Researcher: The binder, an antibody Fv, covers a mostly helical surface of a MafI family immunity protein from Nocardioides sp., where acidic side chains lie among nonpolar patches.

Target: MNAYLLECVGFFEEVRGMVPAIDLADARSLLDHGEPAEGVSILAWVLAEQGITITNEMAAKVRRLTAELIDPQDLPAQFRV

Starting Fv: VH: EVQLVQSGAEVKKPGESLNISCKASGYTFTDDLIAWVRQLPGKGLEWMGIIDPEYSETRYSPSFQGQVTISADKSISTAYLQWRSLKASDSAVYYCARHGLSFHSFDLWGRGTLVTVSS VL: QSVLTQPPSVSGAPGQRVTISCAGSSSNIGAAFSVYWYQQLPGTAPKLLIYGNDKRPSGVPDRFSGSKSGTSASLAITGLQAEDEADYYCQSRDRFGPASTVFGTGTKVTVL

Predicted complex (target, then binder):
Amino acid sequence: MNAYLLECVGFFEEVRGMVPAIDLADARSLLDHGEPAEGVSILAWVLAEQGITITNEMAAKVRRLTAELIDPQDLPAQFRV
Amino acid sequence: EVQLVQSGAEVKKPGESLNISCKASGYTFTDDLIAWVRQLPGKGLEWMGIIDPEYSETRYSPSFQGQVTISADKSISTAYLQWRSLKASDSAVYYCARHGLSFHSFDLWGRGTLVTVSS
Amino acid sequence: QSVLTQPPSVSGAPGQRVTISCAGSSSNIGAAFSVYWYQQLPGTAPKLLIYGNDKRPSGVPDRFSGSKSGTSASLAITGLQAEDEADYYCQSRDRFGPASTVFGTGTKVTVL
Repeated sequence: MNAYLLECVGFFEEVRGMVPAIDLADARSLLDHGEPAEGVSILAWVLAEQGITITNEMAAKVRRLTAELIDPQDLPAQFRV
Repeated sequence: EVQLVQSGAEVKKPGESLNISCKASGYTFTDDLIAWVRQLPGKGLEWMGIIDPEYSETRYSPSFQGQVTISADKSISTAYLQWRSLKASDSAVYYCARHGLSFHSFDLWGRGTLVTVSS
Repeated sequence: QSVLTQPPSVSGAPGQRVTISCAGSSSNIGAAFSVYWYQQLPGTAPKLLIYGNDKRPSGVPDRFSGSKSGTSASLAITGLQAEDEADYYCQSRDRFGPASTVFGTGTKVTVL
């Protein structure tokens, strides 16, 4: 498992337990099937939709992990700064 | 053989209840999600909602929230779509589909259940 | 609920190339979510045709290809055959709802 994928899985594990398991299923599938950046993006939207408080550290991590796939303006507002 | 087997066609009247089923075989039922998809006559596919059979957690399309109930019985590897009171506008084919090999991919489909609601 | 817009029909002669557009928005394809395609032969259930924008499951011929750009996606069928006459649906995730899925409006392919 490469360092980038380990970091994306690590973020998934940080989010696990914050929201119901069914809301993580899409992200888990993407992480397992070679689309970790899309998986992290879905986690960001799940957190934002459910009103979870987003730390500056989480926001910076999400922006970094999705940078090559996703324009920052397409992330939830809480993650853009 | 990996398959989803749906219950047979239904002819009902407005106001009647209905429960249609989707039985999984050939894979571990609780490993994947099951979605229900409606197809009105001559129309396209509409996602209705999805269930995680492991935890019996559901999510519904806004258009179907409160209109149907999705459930599962993991002891018999079966998902259900239920109406309390059918309307003529519920006449359609209803598919169950597994969220499987692809990301948001419905890689396994039942053959569909035709529901006809008429007076 | 959001929908992905497809042309109602396209047609081609055997051996020709046809394309099917799938127009989304910033809430789905434009949010960098993957696009999937399904083939529905007359009187049958849909079958997965393309996943992850451009990947084919085992058994799907390479004359089917997918692509994605911006807020839109496209399915191309080359070497059109009579058996390709079917309805085709794109599908993606929508960010405005938990576990949310949106289907395209569907395109009937007619082989002349």

Modeller: All the structures here are computed, so every effect on binding is a prediction rather than a measurement. H: and L: mark the heavy and light chains, each numbered sequentially, and target residues have no prefix.

Researcher: What happens with H:aspartate 52 to tyrosine and L:arginine 95 to lysine?

Modeller: Predicted affinity rises sharply. In CDR-H2, H:Asp52 touches only Ile22, whereas tyrosine also covers Ala21, and H:Glu57 gains contact with Pro20 and Ala21. L:Lys95 lies against Trp45 as the arginine does. Removing a charge beside a nonpolar patch plausibly helps, though the replacements cannot be credited separately. Both enter the parent sequence, the best design so far.

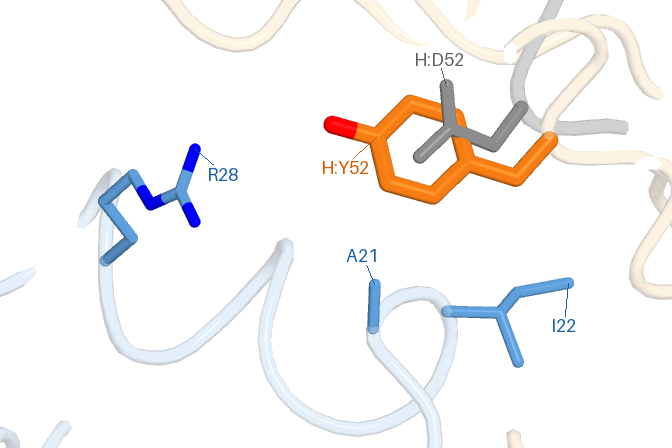
H:aspartate 52 to tyrosine near Ala21, Ile22 and Arg28, with the old side chain gray, the new one orange and target residues blue. Dashes in these pictures mark polar contacts in a single prediction; the description keeps to bonds found in a majority of the models.

Researcher: And H:tyrosine 52 to isoleucine with L:alanine 32 to leucine?

Modeller: The pair is predicted to impair binding severely. The parent rests H:Tyr52 on Ala21 and Ile22, and L:Ala32 of CDR-L1 on Leu69 and Ile70. The variant cannot be placed reliably, so no new contacts explain the loss.

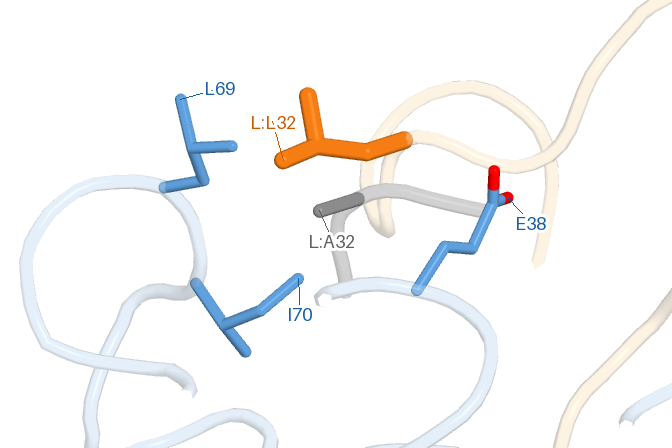
L:alanine 32 to leucine, with Glu38, Leu69 and Ile70.

Researcher: What about H:arginine 59 to threonine alone?

Modeller: Predicted affinity falls steeply. This CDR-H2 arginine lies along Ile22 and forms a salt bridge with Asp23. Threonine, short and neutral, only grazes Ile22, and contacts with Pro20 and Leu69 disappear elsewhere. Both reach and charge appear to matter.

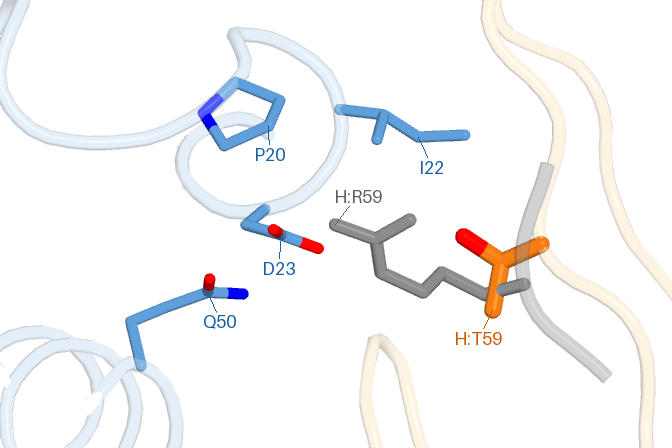
H:arginine 59 to threonine, with Pro20, Ile22, Asp23 and Gln50.

Researcher: How does H:phenylalanine 103 to glycine fare?

Modeller: It is predicted to improve binding and joins the parent sequence. The CDR-H3 phenylalanine has no consistent target contact, while glycine hydrogen-bonds to Ser29 through its backbone. H:Gly100 gains such a bond too, although H:Leu101 loses its own and H:His104 leaves Leu30. Shedding the ring probably lets the loop settle differently against the helix.

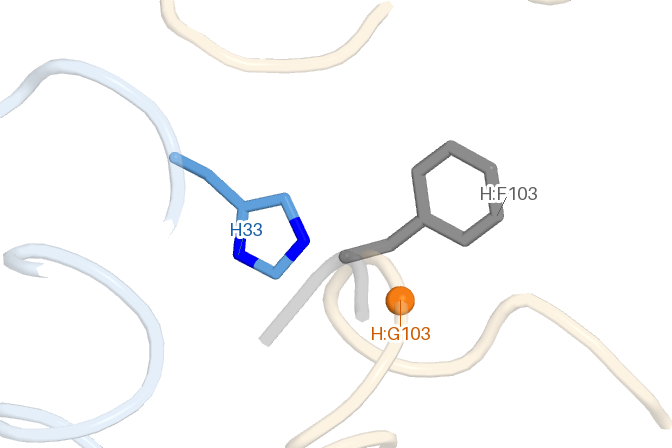
H:phenylalanine 103 to glycine, with His33.

Researcher: What follows from L:glycine 97 to proline in CDR-L3?

Modeller: It scores below the parent in predicted affinity. Glycine's faint contact with Glu49 goes, and the binder shifts. H:His104 gains contacts with Asp26 and Ser29, but the hydrogen bonds from H:His99 to Asp26 and H:Gly100 to Ser29 vanish. Proline may restrict a backbone that needs freedom.

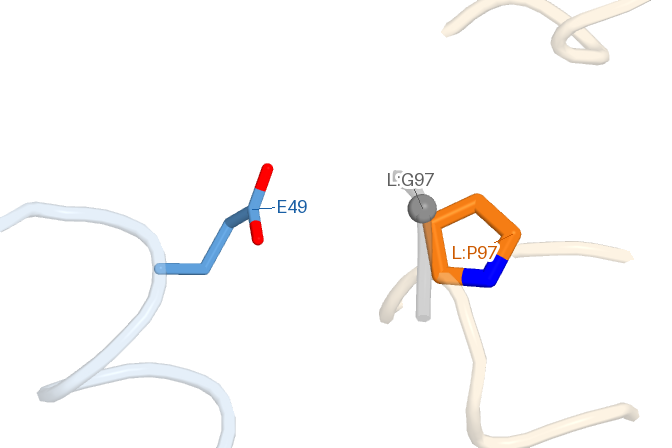
L:glycine 97 to proline, with Glu49.

Researcher: And next door, L:proline 98 to arginine?

Modeller: Predicted affinity is essentially unchanged, so the parent stays. Proline brushes Glu49, while arginine reaches Asp23 and Gln50 without forming a salt bridge, and H:His104 loses His33. Merely placing a positive charge near an acid seems insufficient.

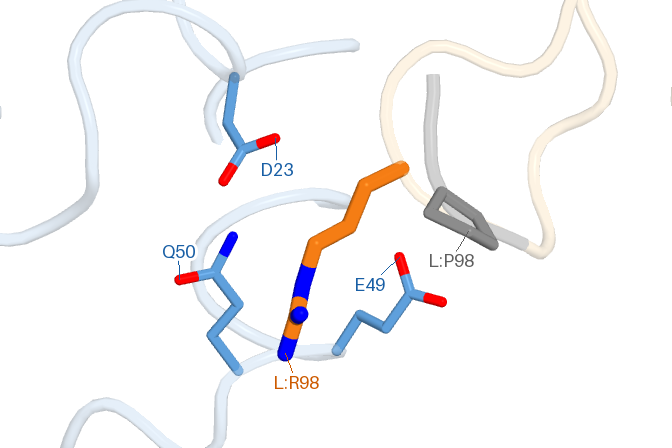
L:proline 98 to arginine, with Asp23, Glu49 and Gln50.

Researcher: What does L:alanine 99 to threonine do?

Modeller: It scores level with the parent in the predictions and is not kept. Alanine makes no lasting contact and threonine just skims Asp23, suggesting a peripheral position.

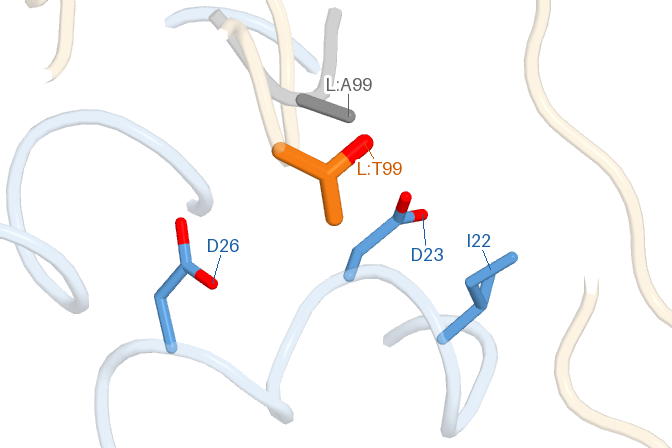
L:alanine 99 to threonine, with Ile22, Asp23 and Asp26.

Researcher: The next step pairs L:alanine 32 to glycine with L:arginine 93 to leucine.

Modeller: Predicted affinity falls a long way. L:Arg93 in CDR-L3 forms a salt bridge with Asp26 and leans on Ile42. Leucine touches Asp26 and Leu30 but cannot pair with the charge. Glycine loosens the contact with Leu69, L:Ser34 trades its bonds to Glu38 for one to Glu35, and H:Gly103 releases Ser29. The lost salt bridge is a likely cause, though not an isolated one.

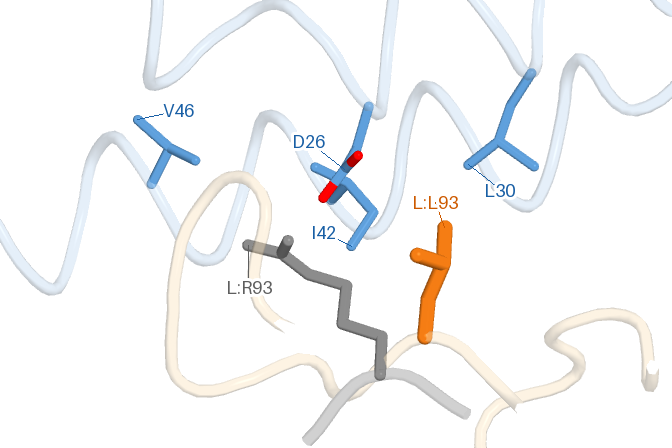
L:arginine 93 to leucine, with Asp26, Leu30, Ile42 and Val46.

Researcher: Back in CDR-H3, what about H:serine 102 to isoleucine?

Modeller: Predicted binding holds steady, and serine stays. It lightly contacts His33, whereas isoleucine bonds to Ser29 through its backbone. H:Leu101 and H:His104 gain hydrogen bonds but lose packing against Ala25 and His33 respectively, so the changes may cancel.

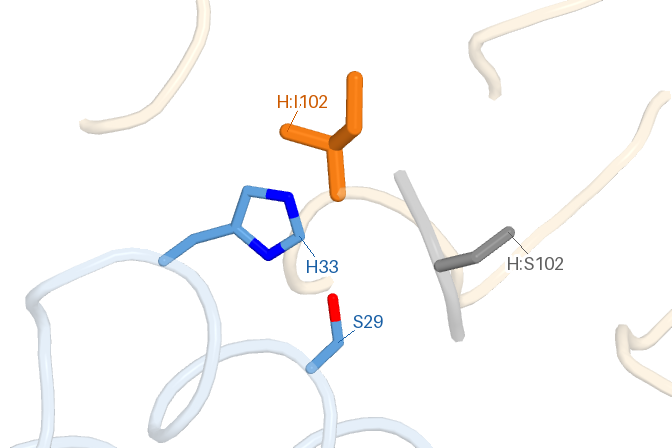
H:serine 102 to isoleucine, with Ser29 and His33, the old binder laid onto the new pose.

Researcher: And H:histidine 99 to arginine with H:glycine 100 to alanine?

Modeller: Together they are predicted to impair binding. At H:99, a hydrogen bond to Asp26 becomes a salt bridge, and H:Ser102 gains a backbone bond to His33. However, alanine loses glycine's backbone bond to Ser29. That may outweigh the gains, but this step cannot apportion the effect.

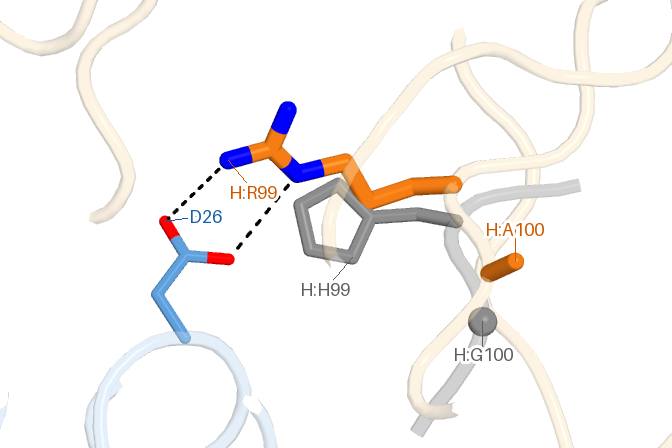
H:histidine 99 to arginine and H:glycine 100 to alanine, with Asp26.

Researcher: What comes of H:arginine 59 to glutamine with L:serine 34 to arginine?

Modeller: The variant scores far below the parent in predicted affinity. Its placement is too uncertain to read contacts. Glutamine lacks the charge that pairs with Asp23, and arginine replaces a small CDR-L1 residue bonded to Glu38 through both backbone and side chain. Either could be costly.

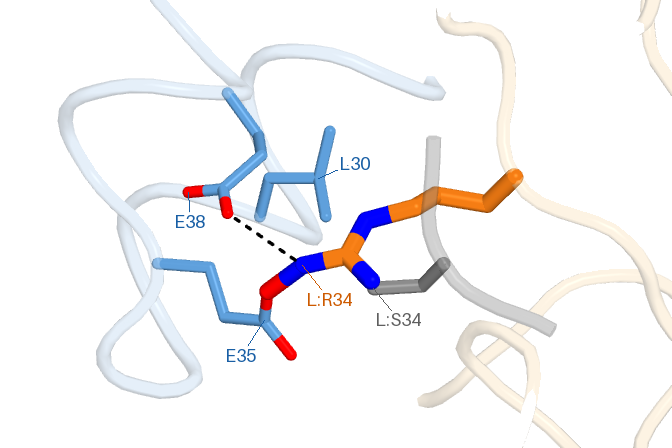
L:serine 34 to arginine, with Leu30, Glu35 and Glu38.

Researcher: How about H:threonine 58 to aspartate with L:arginine 93 to tyrosine?

Modeller: A large fall in affinity is predicted. Either residue at H:58 only grazes Ile22. Tyrosine contacts Asp26, Leu30 and Ile42 but forfeits the salt bridge, while H:Gly103 switches from Ser29 to His33 and L:Lys95 pairs with Asp74. As with leucine, packing seems a poor substitute for charge at L:93, although the added aspartate may also hurt on this acidic surface.

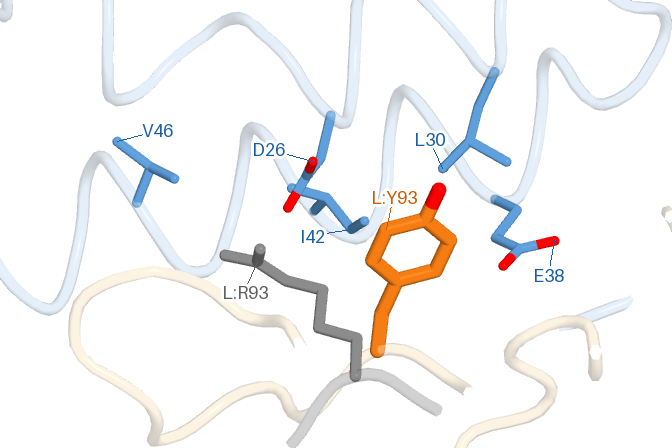
L:arginine 93 to tyrosine, with Asp26, Leu30, Glu38, Ile42 and Val46.

Researcher: What of H:tyrosine 52 to glutamine with H:leucine 101 to serine?

Modeller: Predicted affinity stays about the same, and neither is adopted. Glutamine keeps Ile22 but not Ala21. Serine exchanges leucine's packing against Ala25 and Arg28 for a backbone bond to His33, which H:His104 no longer touches. Unless the replacements offset each other, H:52 does not require a ring.

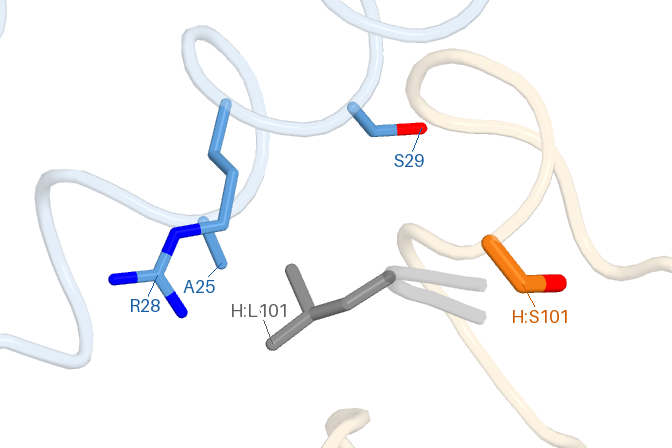
H:leucine 101 to serine, with Ala25, Arg28 and Ser29.

Researcher: And H:tyrosine 55 to asparagine with H:glutamate 57 to aspartate?

Modeller: These CDR-H2 replacements are predicted to impair binding greatly. Asparagine loses tyrosine's contact with Ala21. Glutamate spans Pro20 to Ile22 and hydrogen-bonds to the backbone of Ala21 and Ile22, while aspartate retains only packing against Ile22. H:Gly100 also releases Ser29, though L:Lys95 pairs with Asp74. The shorter side chains probably cannot reach their partners.

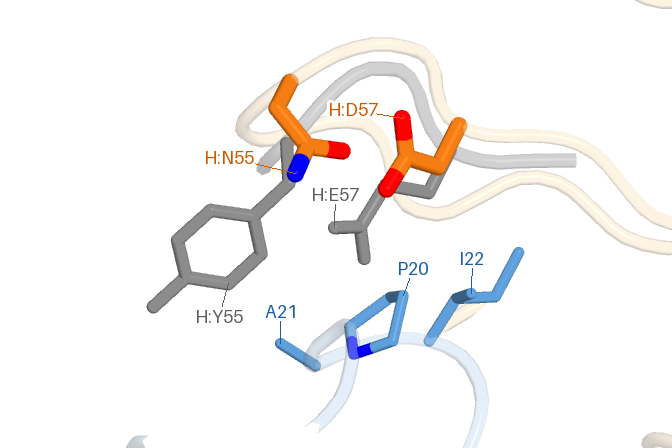
H:glutamate 57 to aspartate and H:tyrosine 55 to asparagine, with Pro20, Ala21 and Ile22.

Researcher: What happens when H:histidine 99 to arginine comes with H:histidine 104 to alanine?

Modeller: Predicted affinity rises, and both join the parent sequence. Arginine again turns the hydrogen bond to Asp26 into a salt bridge, now with H:Gly100 intact. Alanine gives up histidine's contact with His33 and just brushes Asp26. H:Leu101 leaves Ala25 and bonds to His33 through its backbone, and L:Phe33 leaves Glu38. The charge pair plausibly helps, but the smaller residue at H:104 may contribute too.

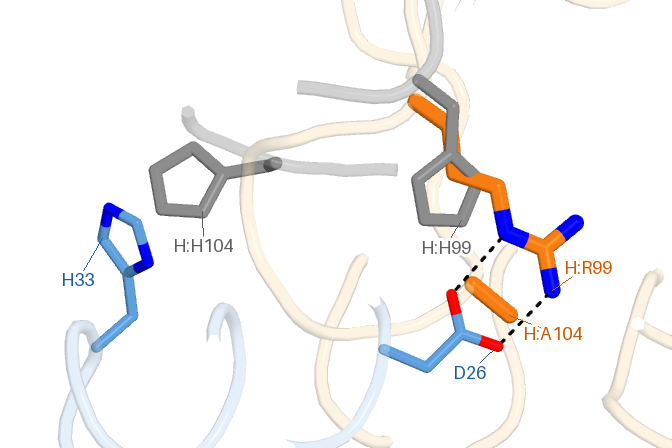
H:histidine 99 to arginine and H:histidine 104 to alanine, with Asp26 and His33.

Researcher: And H:glycine 100 to alanine with L:alanine 99 to threonine?

Modeller: This scores below the new parent in predicted affinity. Alanine keeps the backbone bond to Ser29, and threonine gains contact with Ile22, so the contacts do not explain the drop. Threonine alone is neutral in the earlier parent, and both variants with H:Ala100 lose ground, which suggests a preference for glycine.

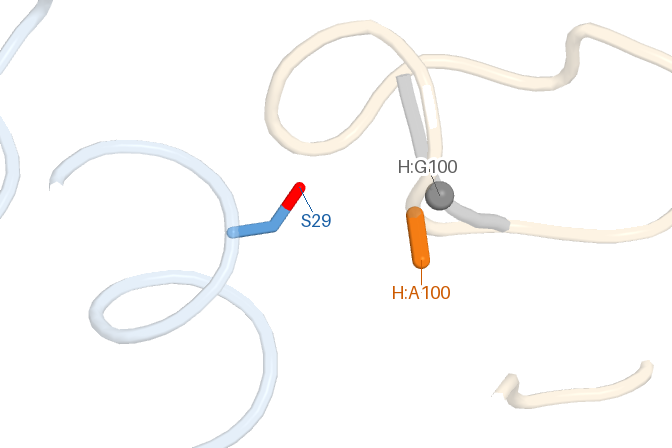
H:glycine 100 to alanine, with Ser29.

Researcher: Which design comes out best overall?

Modeller: The one carrying H:Tyr52, H:Arg99, H:Gly103, H:Ala104 and L:Lys95. Its predicted affinity is far above that of the starting Fv, and its interface is modelled with confidence.

Final Fv: VH: EVQLVQSGAEVKKPGESLNISCKASGYTFTDDLIAWVRQLPGKGLEWMGIIYPEYSETRYSPSFQGQVTISADKSISTAYLQWRSLKASDSAVYYCARRGLSGASFDLWGRGTLVTVSS VL: QSVLTQPPSVSGAPGQRVTISCAGSSSNIGAAFSVYWYQQLPGTAPKLLIYGNDKRPSGVPDRFSGSKSGTSASLAITGLQAEDEADYYCQSRDKFGPASTVFGTGTKVTVL

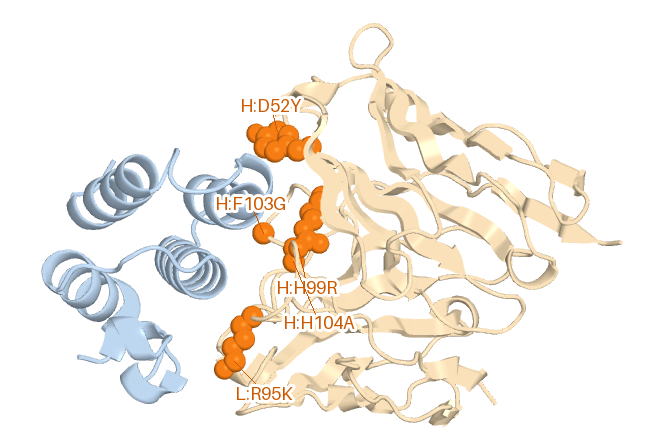
The whole final complex, with the target pale blue, the binder pale orange and side chains that differ from the start as orange spheres.

Researcher: So what does this target want from a binder?

Modeller: The predictions favor long, positive side chains that pair with its acids: H:Arg59 with Asp23, and L:Arg93 and H:Arg99 with Asp26. Around Pro20 to Ile22, they favor the reach of H:Glu57 and H:Tyr55, with tyrosine or perhaps glutamine at H:52. Along Ser29 and His33, they favor a CDR-H3 that bonds through its backbone, with glycines at H:100 and H:103. The favored design also keeps small L:Ala32 against Leu69, L:Ser34 bonded to Glu38, L:Lys55 paired with Glu35, and L:Lys95 and L:Phe96 against Trp45.

They argue against neutral residues at H:59 or L:93, shortening H:55 and H:57 together, proline at L:97 and alanine at H:100. Apart from the cases of threonine at H:59 and proline at L:97, those warnings rest on paired replacements and are less certain for any single position.